# Design review: an antibody Fv against IspD

The target was IspD, the 2-C-methyl-D-erythritol 4-phosphate cytidylyltransferase of *Wigglesworthia glossinidia brevipalpis*.

Target sequence: MINHPEIIVIFPAAGIGKRMGYKYPKQYIKIKNKTILEHSISLFIDKIYVKKILIAINKKDYWFNKLSILKNKKINIVIGGKSRTESVISALKFVSKVDWVLVHDAVRPCLHKNDLNKLLKVINISPFGAILAAPIYDTVKKSYGNFISHTIKRNKLWRALTPQLFNLKILINCLKIITSKGEIITDESSALEKCGYKLNLVHGRSDNIKITYPEDLNFANFFINNIKE

Starting Fv: VH: QVQLVQSGAEVKKPGSSVKVSCKASGGTFSDYAMHWVRQAPGQGLEWIGYIIPIFGIAEYNQKFKDKATITADESTNTAYMELSSLRSEDTAVYYCAREGYESEGYLFDYWGQGTLVTVSS VL: DIQMTQSPSTLSASVGDRVTITCSASSSISDMHWYQQKPGKAPKLLIYAASSLESGVPARFSGSGSGTEFTLTISSLQPDDFATYYCQQYNSYPYTFGQGTKVEVK

Folding the sequences together gives this model.
Amino acid sequence: MINHPEIIVIFPAAGIGKRMGYKYPKQYIKIKNKTILEHSISLFIDKIYVKKILIAINKKDYWFNKLSILKNKKINIVIGGKSRTESVISALKFVSKVDWVLVHDAVRPCLHKNDLNKLLKVINISPFGAILAAPIYDTVKKSYGNFISHTIKRNKLWRALTPQLFNLKILINCLKIITSKGEIITDESSALEKCGYKLNLVHGRSDNIKITYPEDLNFANFFINNIKE
Amino acid sequence: QVQLVQSGAEVKKPGSSVKVSCKASGGTFSDYAMHWVRQAPGQGLEWIGYIIPIFGIAEYNQKFKDKATITADESTNTAYMELSSLRSEDTAVYYCAREGYESEGYLFDYWGQGTLVTVSS
Amino acid sequence: DIQMTQSPSTLSASVGDRVTITCSASSSISDMHWYQQKPGKAPKLLIYAASSLESGVPARFSGSGSGTEFTLTISSLQPDDFATYYCQQYNSYPYTFGQGTKVEVK
């Protein structure tokens, strides 16, 4: 019987990346001879407390089977759905015998070890979970059409990052409730919020970027050097 | 390159306790398991247990569950193993070994130099 | 517990000899490794995953086998190879070692 935490990591990777303008999913774009997906997974592979890595891919994904690193015995694929939420739910069907799950974006290749370690220490102090987050530095405006409605105070506002850490049973239950109500969410932490659970914020690095636009590739290339070197 | 430096040899009386240290340098400490292995004189190797420092929770071979207490201090990158209620049978060289990962499997890639614990009246 | 049984316990050999050491597991395993230990020194990883050479290990060392039966081979014994060799499973708790095989001068 293992007494320390054991964790399953879920990567929702079924998206097609319309905003990047590429003909294939953005997670398969290469930086330094590895795909963005491979970079995003690499930090988790060698951790003994990571039991399994579940990657939810598009049913029409023709690129996954070409990735040799993803043949690692910890890595398993599932077929995702039309939404991030459906993809995470699909992966959760294969999760058992752990109390904790991490959900990490397939296109965040710049995660630092220290941020992951800070996040995981929350297991010792919270029954529910936590997210990595970074402060907002720019003034935040609410819009009304093409006009500024007003300025929102940015103190106490945070950009939600991943990984996000969740109690397994609570995450499953909250996602079931949210989908039964037909609600749309952008991250898994909002499902727990809507169910009344208090999640911790863990201050993460601002260079843990999500590759969303073509210019983010240049930033990621630079930041990946800082992790390795 | 990772280095593991252990505390010096100890001579102890039966019934006492000893705490062996293992300081890591040249790599990350907190997210890799640190294992302890013993070797009695003229004998083979026996696995005692490990700790993952970020969790502060140790796992033990059942044989050593009531003998050994494994801890870690992230601020000094040091793992510790305390042996209690020492008997002459506990005389051994005690090694720390860091968990490594190659290809698709775990292994002990770095070892400390060993600490001889001698239990005699 | 997975028991690892090595054979032989002691092996006398001369420089240039081909040396074979076997290791038998009580149940099927996949995470099996070989270590070399010289007197007064910590064990040193030689072969991981049954057959993969660790960096810096001479090519005269090789490993083979799967399931329950594994072999370490030294194709042409050198003076530096007189040592004790251990097999080890990392497959399940408790992690266990073979009893060791001492390779000594004939």
């Amino acid at each position: 019987m293992i007494n320390h935490p054991e964790i399953i990591v879920i990567f929702p990777a079924a998206g097609i990346g319309k905003r990047m303008g590429y003909k294939y999913p953005k997670q398969y774009i290469k930086i330094k001879n590895k795909t963005i997906l491979e970079h995003s997974i690499s930090l988790f592979i060698d951790k003994i407390y990571v039991k399994k890595i579940l990657i939810a891919i598009n049913k029409k994904d023709y690129w996954f089977n070409k990735l040799s690193i993803l043949k690692n015995k910890k890595i398993n694929i599932v077929i995702g759905g039309k939404s991030r939420t459906e993809s995470v739910i699909s992966a959760l069907k294969f999760v058992s015998k752990v109390d904790w799950v991490l959900v990490h974006d397939a296109v965040r290749p710049c995660l630092h070890k220290n941020d992951l370690n800070k996040l995981l220490k929350v297991i010792n102090i919270s029954p529910f979970g936590a997210i990595l987050a970074a402060p907002i530095y720019d003034t935040v405006k609410k819009s009304y059409g093409n006009f500024i409605s007003h300025t929102i105070k940015r103190n106490k506002l945070w950009r939600a990052l991943t990984p996000q850490l969740f109690n397994l049973k609570i995450l499953i239950n909250c996602l079931k409730i949210i989908t039964s109500k037909g609600e749309i969410i952008t991250d898994e932490s909002s499902a727990l919020e809507k169910c009344g659970y208090k999640l911790n914020l863990v201050h993460g690095r601002s260079d843990n970027i999500k590759i969303t636009y073509p210019e983010d590739l240049n930033f990621a290339n630079f930041f990946i050097n800082n992790i390795k070197e | 390159q990772v280095q593991l430096v252990q505390s010096g040899a100890e001579v102890k009386k039966p019934g006492s306790s000893v705490k062996v240290s293992c300081k890591a340098s040249g790599g990350t400490f907190s997210d890799y398991a640190m294992h302890w292995v013993r070797q009695a004189p003229g004998q083979g190797l026996e696995w005692i247990g490990y700790i993952i420092p970020i969790f502060g929770i140790a796992e033990y071979n059942q044989k050593f569950k009531d003998k050994a207490t494994i801890t870690a201090d992230e601020s000094t990158n040091t793992a510790y193993m305390e042996l209690s209620s020492l008997r002459s049978e506990d005389t051994a060289v005690y090694y720390c070994a860091r968990e490594g990962y190659e290809s698709e499997g775990y292994l002990f890639d770095y070892w400390g130099q060993g600490t001889l614990v001698t239990v005699s009246s | 517990d997975i028991q690892m049984t090595q054979s032989p316990s002691t092996l006398s050999a001369s420089v240039g000899d081909r040396v074979t050491i076997t290791c038998s597991a009580s149940s099927s395993i996949s995470d099996m490794h070989w270590y070399q230990q010289k007197p007064g020194k910590a064990p040193k990883l030689l072969i991981y995953a049954a057959s993969s050479l660790e960096s810096g290990v001479p090519a005269r060392f090789s490993g083979s086998g799967s399931g329950t039966e594994f072999t370490l081979t030294i194709s042409s014994l050198q003076p530096d190879d007189f040592a004790t060799y251990y097999c080890q499973q990392y497959n399940s708790y408790p992690y266990t070692f073979g009893q060791g095989t001492k390779v000594e001068v004939k």

The site on the target combined the N-terminus (M1 to P5), the stretches I45 to V50 and K71 to K74, and a helical face from K113 to N124. It offered hydrophobic surface at I48, Y49 and L120, along with many lysines.

Binder residues are marked heavy or light, and numbering is sequential along each chain. Every structure and every effect on binding described here came from computational prediction, and none was measured.

## Heavy CDR2 and neighbouring loops

From what the model said, heavy I52G/F55W with light Y90L probably diminished binding relative to the starting design. Heavy I52 had rested against target H4, I48 and Y49, and glycine kept none of these contacts. Heavy W55 retained the phenylalanine's partners, reached target I123 and hydrogen-bonded to the L120 backbone. Light position 90 made no lasting contact either way. Losing the isoleucine may have outweighed the larger ring, but the mutations were not separated. The start remained the running best.

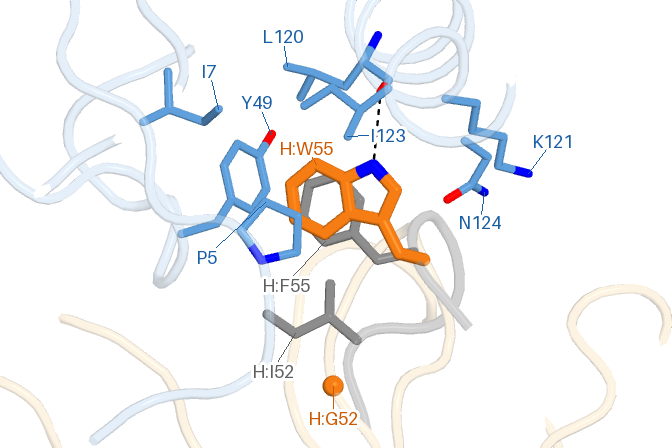
Heavy F55W and I52G near target P5, Y49, L120 and I123, with old side chains gray, new ones orange and target residues blue. Throughout, dashed lines are the polar contacts of just the one model drawn; a bond that most other predictions lack is treated as absent in the text.

Heavy S30N/I57T, compared with the running best, was predicted to roughly preserve affinity. Heavy position 30 stayed at the fringe, near target N117. Heavy I57 had lain against target N3 and H4, whereas threonine only grazed P5. The pose shifted, bringing heavy F55 onto target I123 and taking heavy Y32 off target D46, so gains and losses may have balanced. Neither mutation was kept.

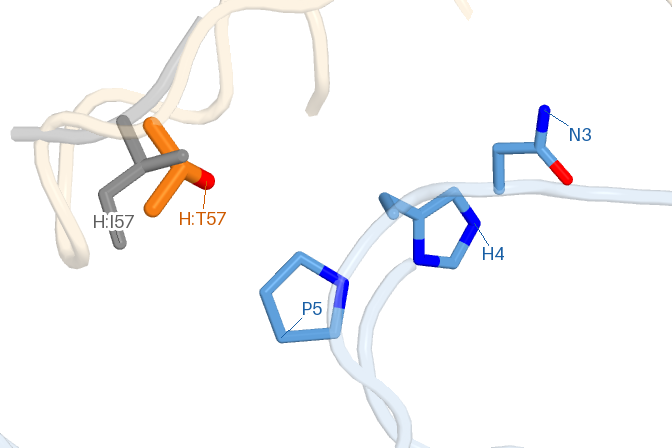
Heavy I57T beside target N3, H4 and P5.

With heavy I57E/E59S/S103T/E104D, the modelled binder appeared to hold the target about as tightly. Heavy E57 kept contact with target N3, while heavy S59 replaced the glutamate's broad hold on target I2 to H4 with hydrogen bonds to the M1 and N3 backbone. Heavy T103 remained peripheral, and heavy D104 lost a backbone hydrogen bond to target K73. The target's N-terminus seemed to accept more than one polar arrangement, but the variant was not adopted.

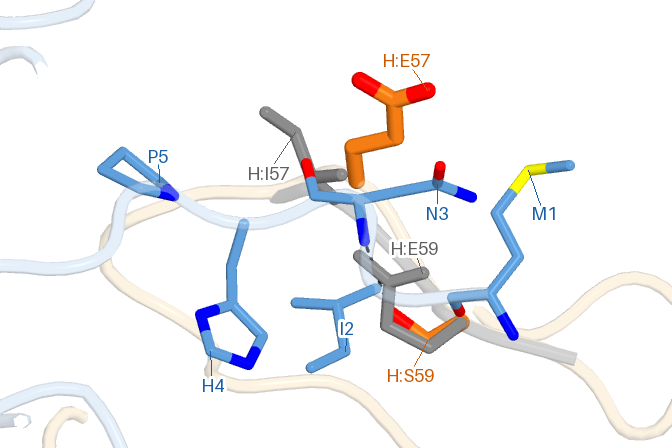
Heavy E59S and I57E alongside target M1 to P5.

Of the running best and the variant carrying heavy I57T and light S92D/Y93W, the better predicted binder was the running best, by far. Heavy I57 had contacted target N3 and H4, light Y93 had met target I2, and light S92 had no regular partner. The variant could not be placed reliably, leaving its contacts unknown. Because heavy I57T had been tolerated earlier, the added charge or bulk in light CDR3 was the likelier cause.

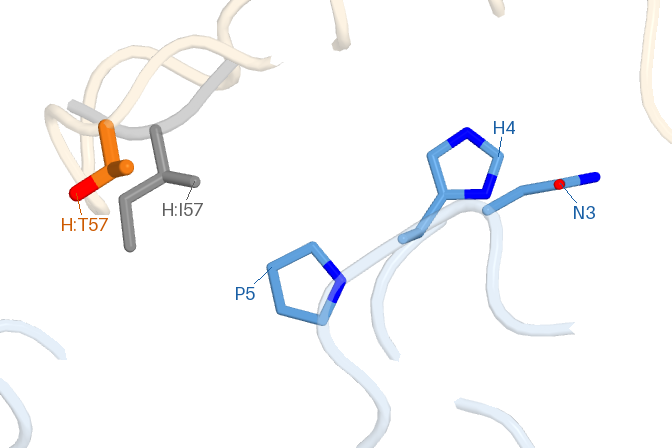
Heavy I57T with target N3, H4 and P5.

According to the model, heavy I57T/G100R likely had little effect on binding. Threonine loosened the contact with target N3 and H4, and arginine merely brushed target D46 and I48, where glycine had made no contact. Heavy A33 gained packing against target I48, while heavy Y101 lost its hydrogen bond to target N72. The exchange looked even, and the starting design stayed in place.

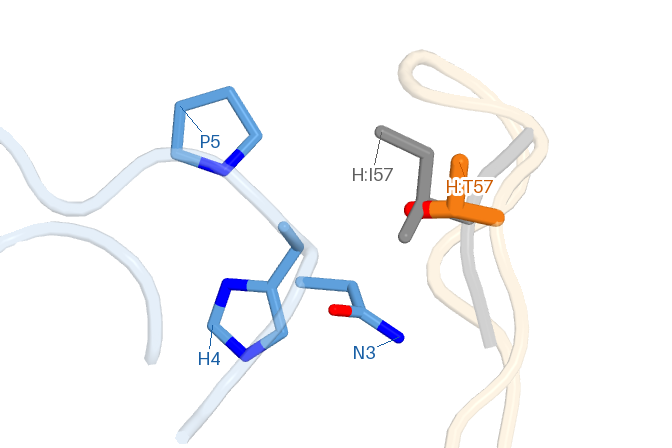
Heavy I57T next to target residues N3 to P5.

## Heavy position 54 and the CDR3 loop

Heavy I54L/E102T/S103G/E104S/G105E was predicted to enhance affinity over the running best. Heavy L54 met the same target residues as isoleucine had: Y49, N117, L120 and K121. Heavy T102 and G103 made no sustained contact, and heavy S104 touched target N72 and K73 more lightly than glutamate had. Heavy E105, however, formed a salt bridge with target K73 where glycine had offered nothing. A better-placed negative charge was a plausible explanation, although no single mutation could be credited. All five were carried forward.

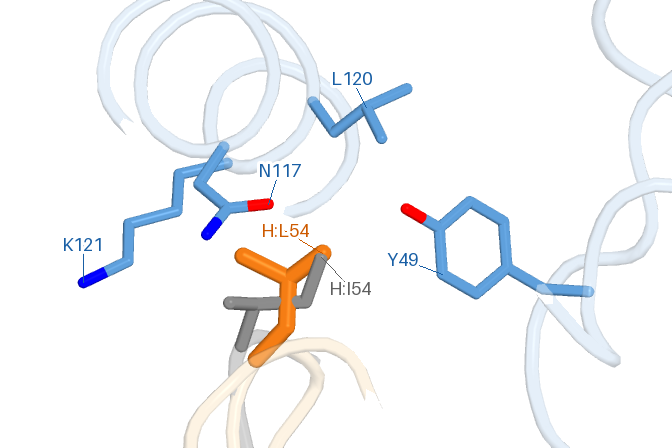
Heavy I54L among target Y49, N117, L120 and K121.

With heavy L54T, the binder appeared in the prediction to bind far less tightly. Leucine had sat between target Y49 and the helix bearing L120, and with threonine no dependable pose emerged. As this was a lone mutation, the loss belonged to heavy position 54. Isoleucine and leucine both served there, suggesting that threonine was too small or too polar for this hydrophobic patch. Leucine was retained.

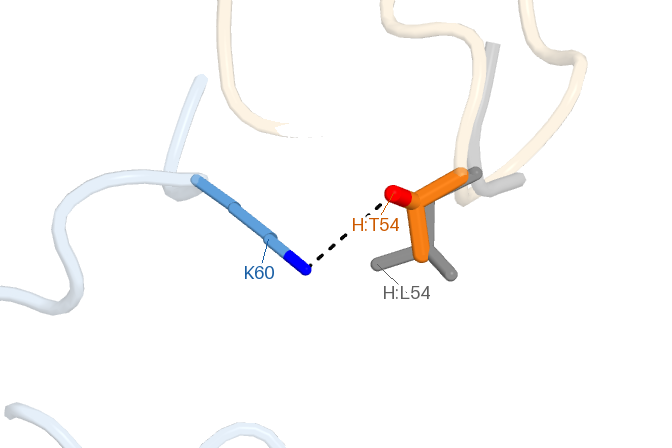
Heavy L54T, with the old binder laid onto the new pose and target K60 drawn.

Between the running best and the heavy G100S/T102R variant, neither was the better predicted binder. Heavy S100 just reached target I48, and heavy R102, like the threonine before it, found no stable partner. Elsewhere, heavy A33 gained contact with target I48 while heavy Y32 lost target D46, perhaps offsetting it. The running best was unchanged.

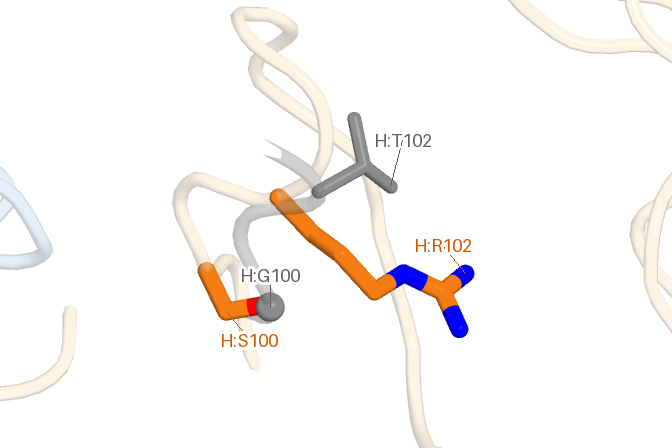
Heavy G100S/T102R, with no target residue close enough to draw.

## Heavy CDR1 and the CDR3 loops of both chains

The model indicated that heavy T28P/E99Q likely enhanced binding. Heavy P28 lay against target K113 as threonine had, and heavy Q99 touched target I48 less than glutamate had, so the contacts did not explain the gain. Proline might have stiffened the loop, or glutamine might have avoided the cost of burying a charge beside a hydrophobic residue. Both mutations entered the running best.

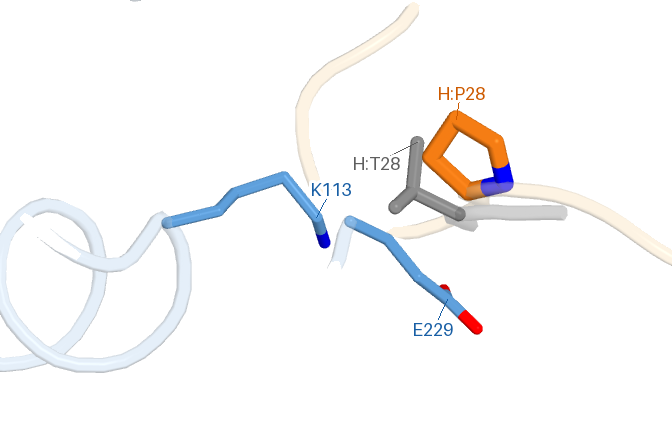
Heavy T28P with target K113 and E229.

Heavy P28T/L107Y with light Y90H, set against the new running best, was predicted to reduce affinity. Heavy T28 still met target K113, and neither heavy position 107 nor light position 90 engaged the target before or after. The salt bridge from light D31 to target K73 disappeared, though contacts with target I48 and N72 were gained. An indirect effect on loop arrangement seemed possible, and the variant was dropped.

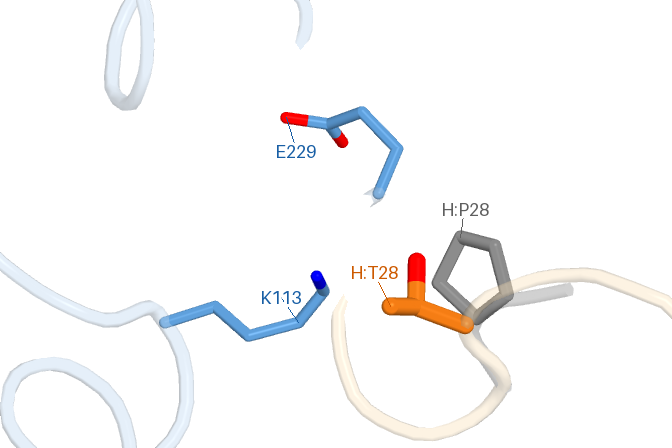
Heavy P28T with target K113 and E229.

With heavy G100S/T102R, now added on top of heavy T28P/E99Q, the computed binder appeared to bind slightly more tightly. Neither position held a persistent target contact before or after, leaving the small gain unexplained. The same pair had been neutral earlier, so its effect was either marginal or dependent on the surrounding residues. It was carried forward.

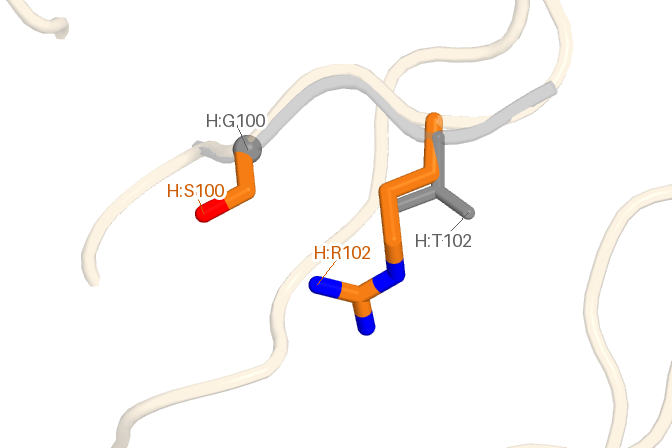
Heavy G100S/T102R, without any target residue near enough to show.

Of the running best and the variant with heavy S100G/R102T and light Y90H, the model slightly preferred the running best. None of the three positions had a regular target partner in either form. The result was consistent with undoing the previous small gain, although a contribution from light H90 could not be excluded.

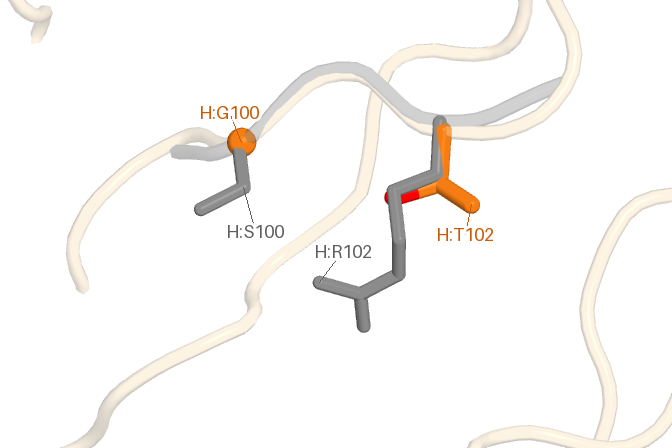
Heavy S100G/R102T, with no target residue within drawing range.

By the model's account, heavy P28T with light D31N/Y90H likely left binding about the same. Heavy T28 packed against target K113 and hydrogen-bonded to it, where proline had only skimmed it in the running best. Light N31 gave up the salt bridge to target K73, and light H90 stayed out of contact. Either that bridge mattered little or new hydrogen bonds compensated for it. The mutations were not kept.

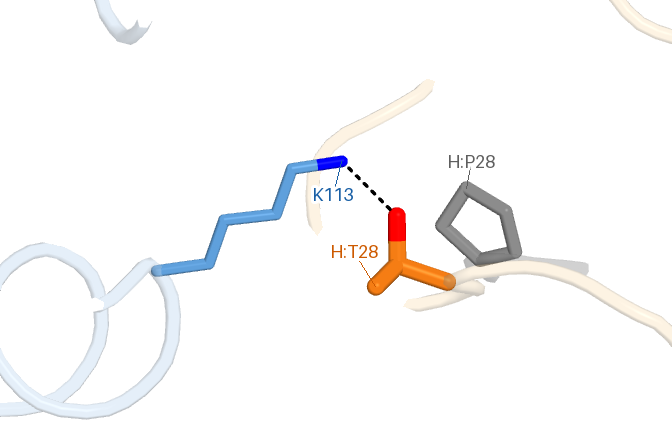
Heavy P28T beside target K113.

Heavy D31Q/Y101V/Y106D, compared with the running best, was predicted to reduce affinity sharply. Heavy D31 had formed a salt bridge with target K47. Heavy Y101 had covered target I45, D46, N72 and K74, while heavy Y106 had leaned on target I48 and hydrogen-bonded to K74. The variant had no trustworthy pose and was discarded. Removing two rings and a charge pair probably stripped this patch of its support, though their individual shares were unknown.

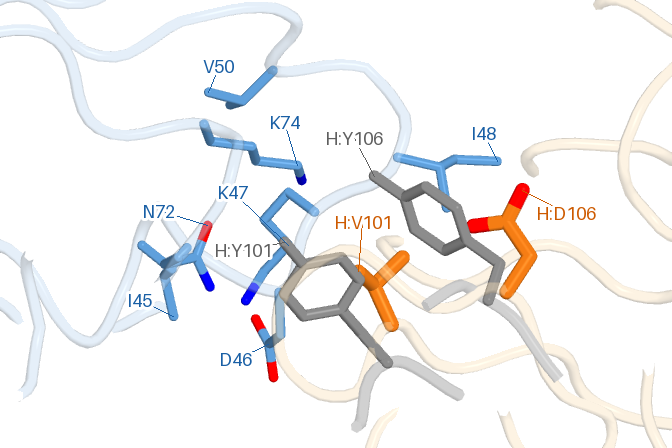
Heavy Y101V and Y106D with target I45 to I48, N72 and K74.

With heavy P28T and light Y90H, the binder appeared in the model to bind about as tightly. Threonine again made fuller contact with target K113, light position 90 remained unengaged, and the running best stood. This result cast suspicion on heavy L107Y for the earlier loss and hinted that heavy E99Q mattered more than T28P, although the backgrounds differed.

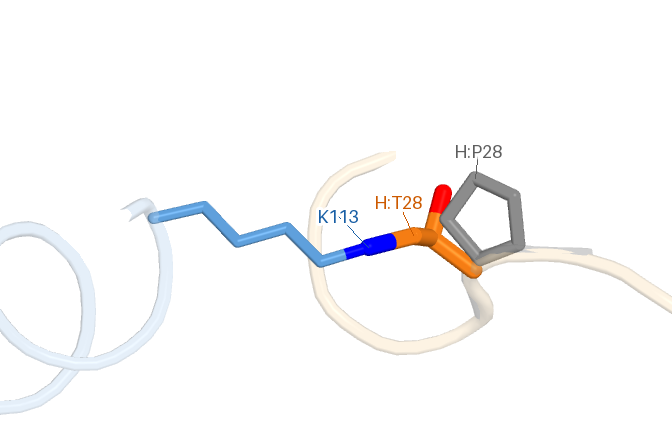
Heavy P28T shown with target K113.

## The interface as a whole

The best design overall carried heavy T28P/I54L/E99Q/G100S/E102R/S103G/E104S/G105E and an unchanged light chain. It was predicted to bind far better than the start, with a confidently modelled interface.

Final Fv: VH: QVQLVQSGAEVKKPGSSVKVSCKASGGPFSDYAMHWVRQAPGQGLEWIGYIIPLFGIAEYNQKFKDKATITADESTNTAYMELSSLRSEDTAVYYCARQSYRGSEYLFDYWGQGTLVTVSS VL: DIQMTQSPSTLSASVGDRVTITCSASSSISDMHWYQQKPGKAPKLLIYAASSLESGVPARFSGSGSGTEFTLTISSLQPDDFATYYCQQYNSYPYTFGQGTKVEVK

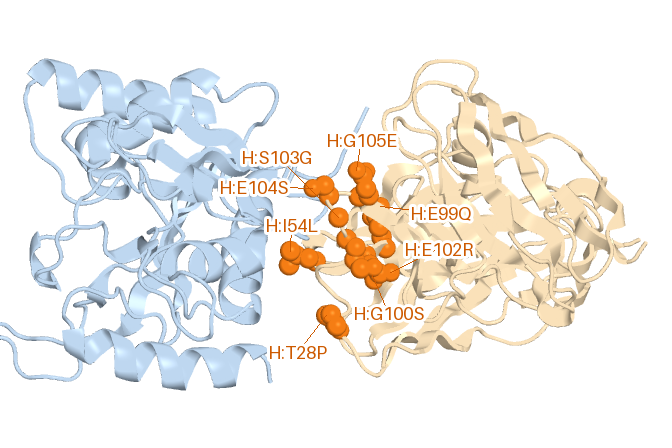
The final complex, with the target pale blue, the binder pale orange and side chains that differ from the start as orange spheres.

The predictions favored a hydrophobic heavy CDR2, with I52, L54 and F55 together covering target I48, Y49 and L120. Beside it, they favored tyrosines at heavy 101 and 106, which supplied both packing and hydrogen bonds. Acidic residues matched the target's lysines: heavy D31 with K47, heavy E74 with K121, and heavy E105 and light D31 with K73. Heavy Y50 and E59 and light Y93 held the target's N-terminus, and a neutral glutamine at heavy 99 may have helped.

Heavy positions 28, 30, 57 and 59 and light position 31 tolerated the substitutions tried in at least one combination. The clearest thing to avoid was a small polar residue at heavy 54. On the less direct evidence of combined mutations, the predictions also disfavored glycine at heavy 52, tyrosine at heavy 107, light S92D/Y93W, and removing heavy D31 together with heavy Y101 and Y106.